User: The target is a polymorphic toxin type 24 domain-containing protein from Gammaproteobacteria.

Target sequence: MCPLFLDGGPANGVLYRSDNKGNVTSYAVYDSTGMIIKRVDVSGASHANIPTPHVIEYGRNILPDGSVRVQSPSTKLAPRPANSDEIP

Starting nanobody, numbered sequentially: EVQLLESGGGEVQPGGSLRLSCAASGFTFVLYSMSWYRQAPGKQREWVSIINVGGNTEYAESVKGRFTISRDNAKNTLYLQMSSLRAEDTAVYYCARALKPFGSVYRAEFAYWGQGTLVTVKP

Structure prediction before any mutation:
Amino acid sequence: MCPLFLDGGPANGVLYRSDNKGNVTSYAVYDSTGMIIKRVDVSGASHANIPTPHVIEYGRNILPDGSVRVQSPSTKLAPRPANSDEIP
Amino acid sequence: EVQLLESGGGEVQPGGSLRLSCAASGFTFVLYSMSWYRQAPGKQREWVSIINVGGNTEYAESVKGRFTISRDNAKNTLYLQMSSLRAEDTAVYYCARALKPFGSVYRAEFAYWGQGTLVTVKP
């Protein structure tokens, strides 16, 4: 089970996963409320035919009662190739 | 664009304390190891301390036990708490960001620098 939470992450923080050599394989960046902003998959399988390294950016849904949640399990934004400043 | 703005320098008596700050903008602060360097007049710039993404720290031997590096990811700010200051600590202090995201305290290369803040420890 991947511990890169969509919500309840470290506020203004980052969580990451590493291989057995200590190389970062994926990470998630969180906003001030602990909701995910983006996940970067540095290595591993393609997502929607976009090979790693790629970025999944997450949006927000504003519910009728005014509450805000991450778009999950709803549609994610399409992934994009990672920029060089996003690759460890 | 990457910006690093140091502050908190000044004059202090030997044995005194100062806290330096480095306000960062133009990049995702939490992803980068951050470091302090210093340059005394007529000398080469020397490394002082580093804090990595995970919060691990290292210090130059000359400052161990006297200086504490820290970061506040909510404020995008790097700090250096300096205590028991000595005349040899007189220098311009620079904040620096690592070249690439992540990285260990042992292997980071630094590419982006602030303007520096002057610390003078009186004789």

Model: All structures and binding effects here are computed predictions, not measurements.

User: What do K100V, P101D and F102H do in the binder's CDR3?

Model: Predicted binding is greatly reduced. Binder K100 only grazes target P88, but P101 lies along target D85 through P88, and F102 nestles among target V14, Y16, V24, Y27 and P88. Polar replacements probably suit these packing sites poorly, though the variant cannot be placed reliably.

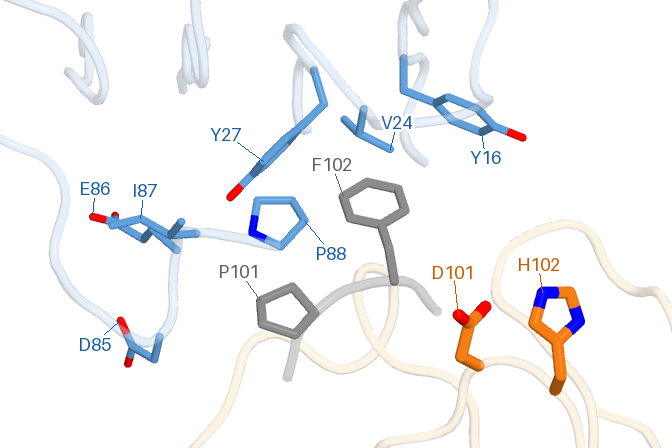
F102H and P101D are overlaid on the earlier pose near target Y16, Y27 and D85, with old side chains gray, new ones orange and target residues blue. Dashes in these pictures mark polar contacts in a single prediction; the text follows the consensus of the predictions, so the two can differ.

User: What about L31E with F102T?

Model: The predicted effect is strongly negative. L31, in the binder's CDR1, rests against target V14, Y27 and V29. No dependable binding geometry emerges, plausibly because a charge meets this hydrophobic patch just as the binder's aromatic ring disappears.

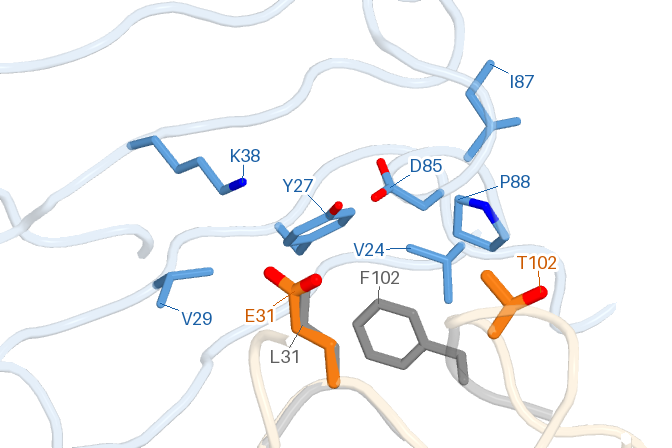
F102T and L31E are overlaid on the earlier pose near target V24, Y27 and V29.

User: And K100R with Y106K, both in CDR3?

Model: Predicted binding is improved, and this becomes the parent sequence. Binder R100 settles against target P88, which lysine hardly reaches, perhaps helped by its broad guanidinium group. Binder position 106 makes no lasting contact either way, but the mutations are not tested separately.

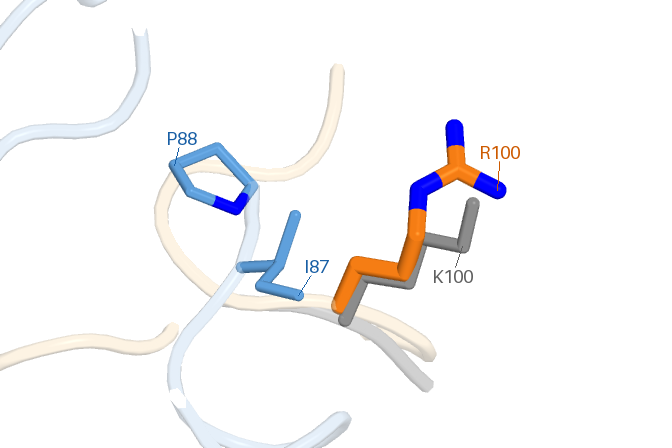
K100R is shown with target I87 and P88.

User: How do L31F and R100H fare?

Model: This is expected to be a much weaker binder, and its placement is uncertain. Phenylalanine may crowd leucine's site at target V14, Y27 and V29, while the shorter histidine may miss target P88.

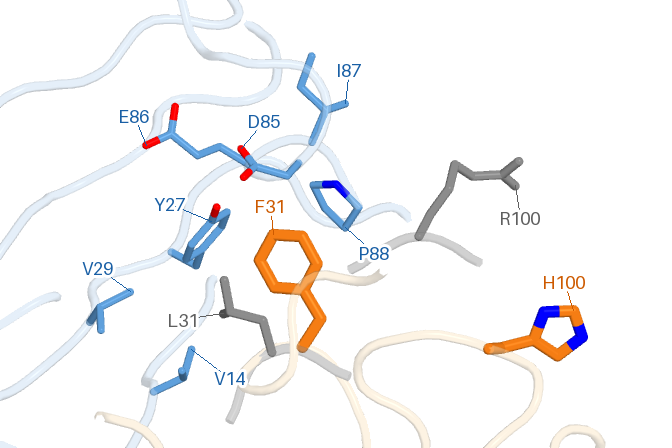
L31F and R100H appear with target V14, Y27, V29 and P88.

User: What if the step is L31V with F102K?

Model: It is predicted to impair binding severely, leaving no trustworthy model of the complex. Valine has less reach than leucine, and lysine replaces the ring beside target Y16 and Y27 with a flexible, charged chain. Both could weaken hydrophobic packing.

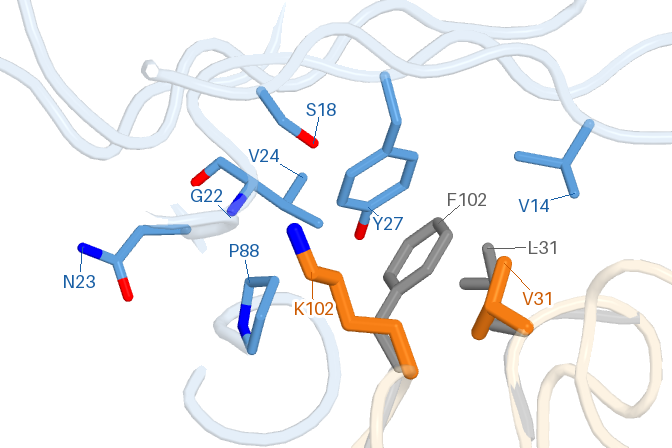
F102K and L31V are overlaid on the earlier pose near target V14, V24 and Y27.

User: What happens with V30A in CDR1 and L99R in CDR3?

Model: Predicted binding is essentially unchanged, so the parent sequence stays. Binder A30 keeps target G13 but loses V14, and position 99 has no stable contact before or after. Binder T28 gains target V29, while binder N73 loses target N12 and binder P101 loses target I87 and P88. These changes may be minor or offset each other.

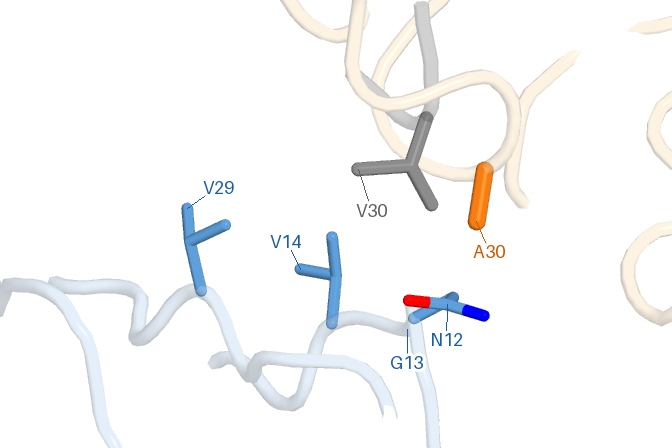
V30A is shown with target N12, G13, V14 and V29.

User: What about L31Y, V53Y and F102L together?

Model: Predicted binding is sharply reduced. The binder shifts: Y31 retains only target V14, and L102 only target Y27 and P88, while binder V30, R100 and P101 also lose contacts. In CDR2, position 53 goes from skimming target V14 to lying against target Y16 and V24. Binder N52 and N56 gain hydrogen bonds to target Y16, and binder N73 to the target N12 backbone, but these apparently cannot replace the original packing.

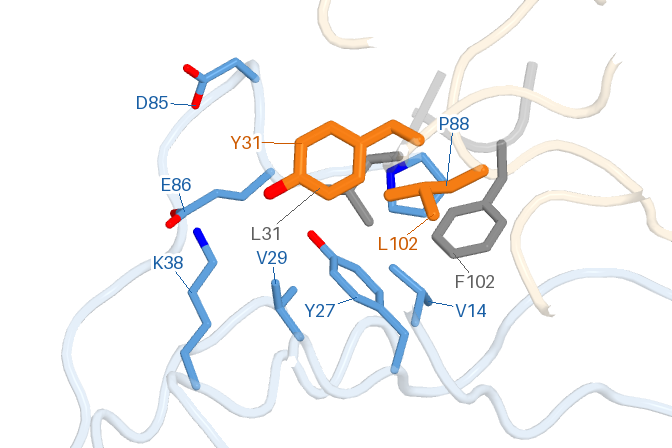
F102L and L31Y appear with target V14, Y27, V29 and P88.

User: And Y32F in CDR1 with V105I in CDR3?

Model: The predicted effect is positive, and both join the parent sequence. Binder Y32 hydrogen-bonds to the backbone of target D85; F32 instead rests against that residue, and binder R97 gains a salt bridge to it. Removing the hydroxyl may favor this pairing, though neither mutation is isolated. Binder position 105 remains without steady contact, and N73 loses target N12.

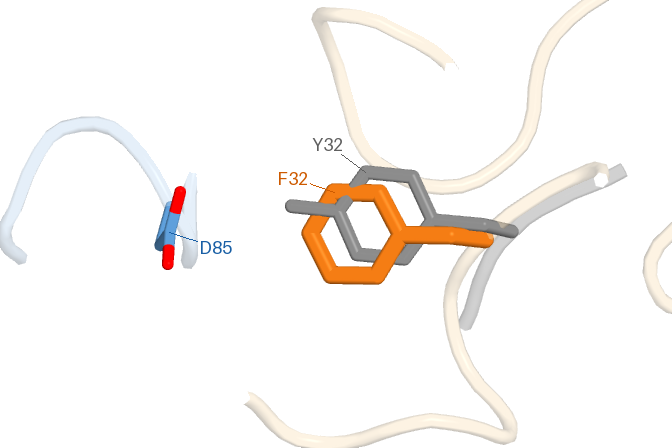
Y32F is shown with target D85.

User: What do V30T and L31F do in CDR1?

Model: They are predicted to impair binding greatly, and the complex cannot be modelled with confidence. Threonine adds polarity where valine meets target G13 and V14. Both variants containing L31F fare badly, suggesting that a ring fits leucine's site poorly, although each carries another mutation.

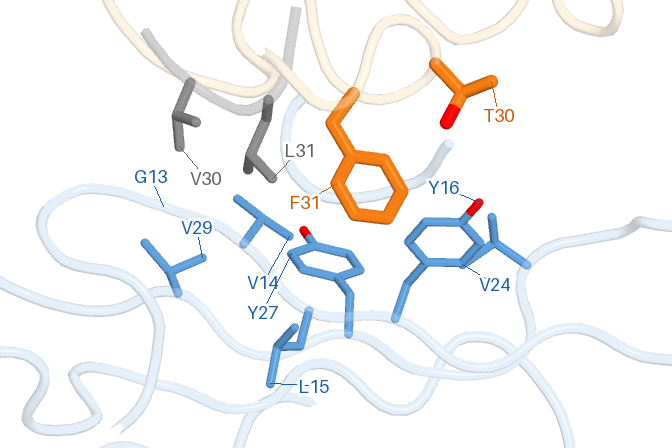
L31F and V30T appear with target G13, V14, Y27 and V29.

User: How about L99G, G103Q and E109K in CDR3?

Model: This is expected to be a stronger binder and becomes the parent sequence. None of these positions steadily touches the target before or after, so contacts do not explain the gain. Loop shape or charge might contribute.

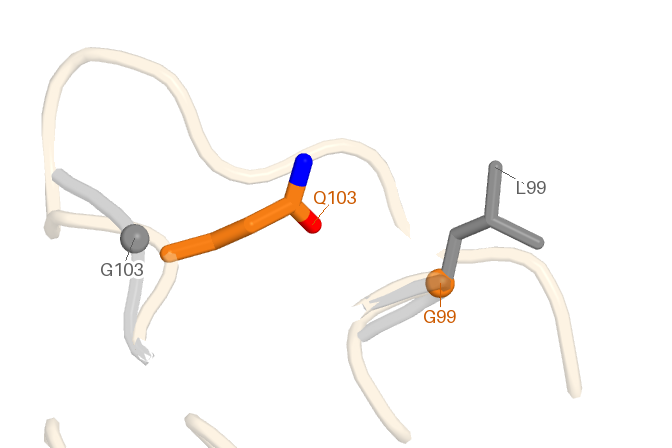
L99G and G103Q are shown, with no target residue close enough to draw.

User: What follows from F32V with R97L?

Model: Predicted binding is much reduced, with no reliable placement. Both original residues engage target D85. Leucine cannot form the salt bridge, and valine offers less packing surface than phenylalanine, so the hold on that aspartate probably suffers.

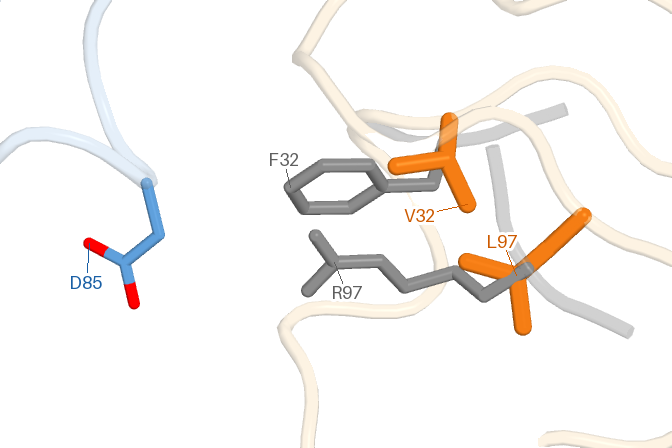
F32V and R97L appear with target D85.

User: And L31E with R97N?

Model: This step has a large negative predicted effect. The binder moves, neither new residue holds a target contact, and binder T28 loses target V29. Glutamate likely suits the hydrophobic patch poorly, and neutral asparagine cannot replace arginine's charge pairing with target D85.

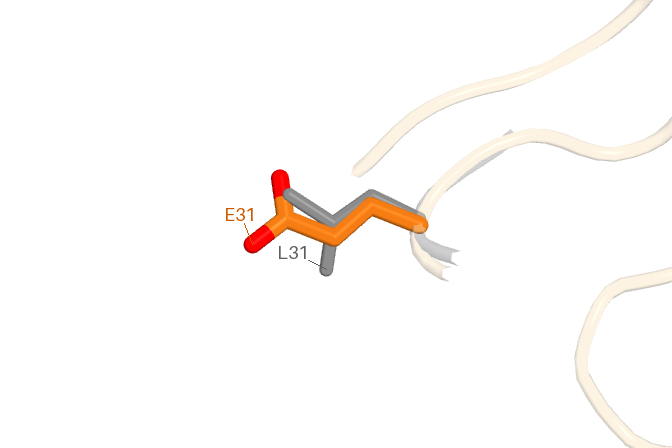
L31E is shown with the old binder overlaid on the new pose and no target residue close enough to draw.

User: What about Q103G with A108E in CDR3?

Model: Predicted binding is reduced. Neither position has a persistent target contact in either design, so the interface offers no explanation. Restoring glycine may loosen the loop, or the added negative charge may be unfavorable.

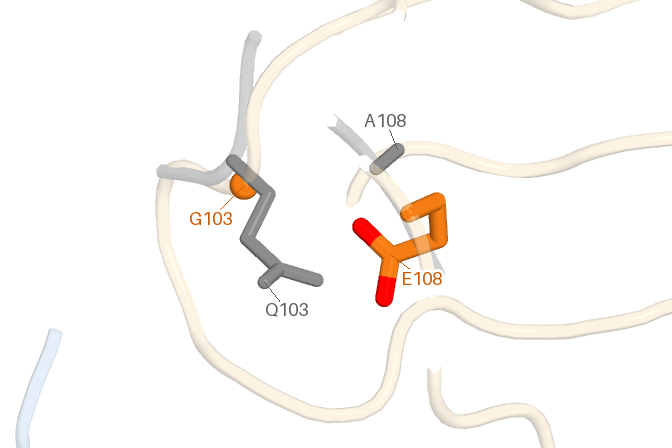
Q103G and A108E are shown, with no target residue within drawing range.

User: How do F27T and R100G fare?

Model: A weaker binder is expected. In CDR1, position 27 only brushes target D85 with either side chain. In the parent sequence, R100 leans on target P88 and by now also hydrogen-bonds to the backbone of target I87 and P88. Glycine loses all of this, making it the likelier cause.

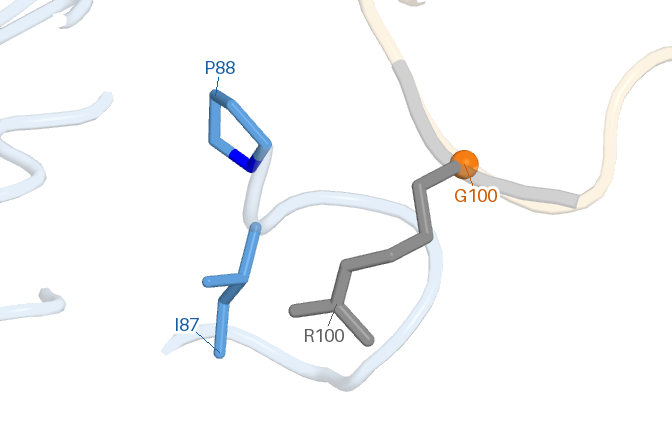
R100G appears with target I87 and P88.

User: What does T28M with R97N do?

Model: The pair is predicted to impair binding substantially, leaving the pose uncertain. In the parent sequence, CDR1 residue T28 touches target V29 and hydrogen-bonds to target K38. Methionine lacks its hydroxyl, and asparagine lacks the charge that pairs with target D85; either loss could matter.

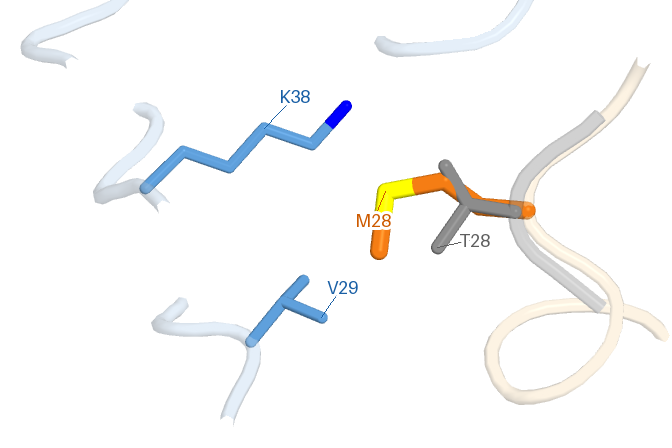
T28M is overlaid on the earlier pose near target V29 and K38.

User: And F32N with F102V?

Model: The predicted effect is strongly negative, and no convincing pose emerges. The binder gives up one ring against target D85 and another in the patch around target Y16 and Y27. The smaller replacements probably cannot cover those surfaces.

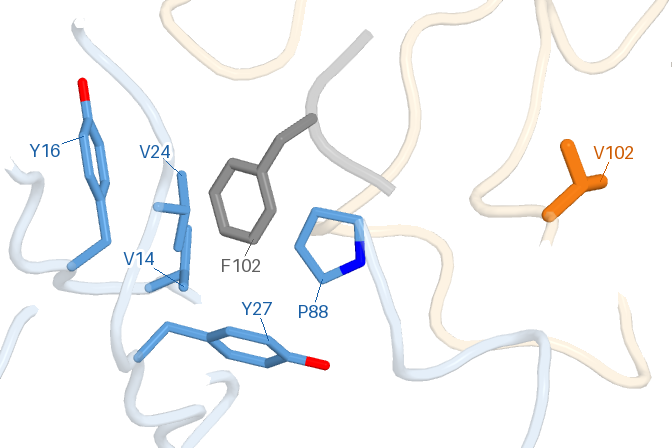
F102V is overlaid on the earlier pose among target V14, Y16, V24, Y27 and P88.

User: Which design is best overall?

Model: The design carrying Y32F, L99G, K100R, G103Q, V105I, Y106K and E109K is expected to be a far stronger binder than the start, with a confidently modelled interface.

Final sequence: EVQLLESGGGEVQPGGSLRLSCAASGFTFVLFSMSWYRQAPGKQREWVSIINVGGNTEYAESVKGRFTISRDNAKNTLYLQMSSLRAEDTAVYYCARAGRPFQSIKRAKFAYWGQGTLVTVKP

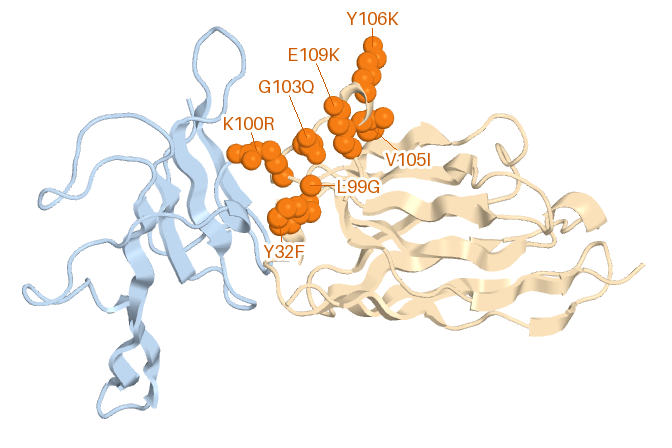
The final complex shows the target in pale blue and the binder in pale orange, with side chains that differ from the start as orange spheres.

User: What does this target want from a binder?

Model: The predictions favor hydrophobic side chains of the right shape: binder L31 against target V14, Y27 and V29, and aromatic F102 against target V14, Y16, V24, Y27 and P88. Nearby, binder T28 offers a hydrogen bond to target K38, while binder position 30 appears to tolerate alanine.

Along target D85 through P88, they favor binder P101 for packing, F32 and positively charged R97 at target D85, and R100 for hydrogen bonds to the target backbone.

They disfavor variants with charged, smaller or aromatic residues at binder position 31, polar or aliphatic replacements for F102, small residues at 32, or loss of either arginine. Because every step combines mutations, these individual preferences remain inferences.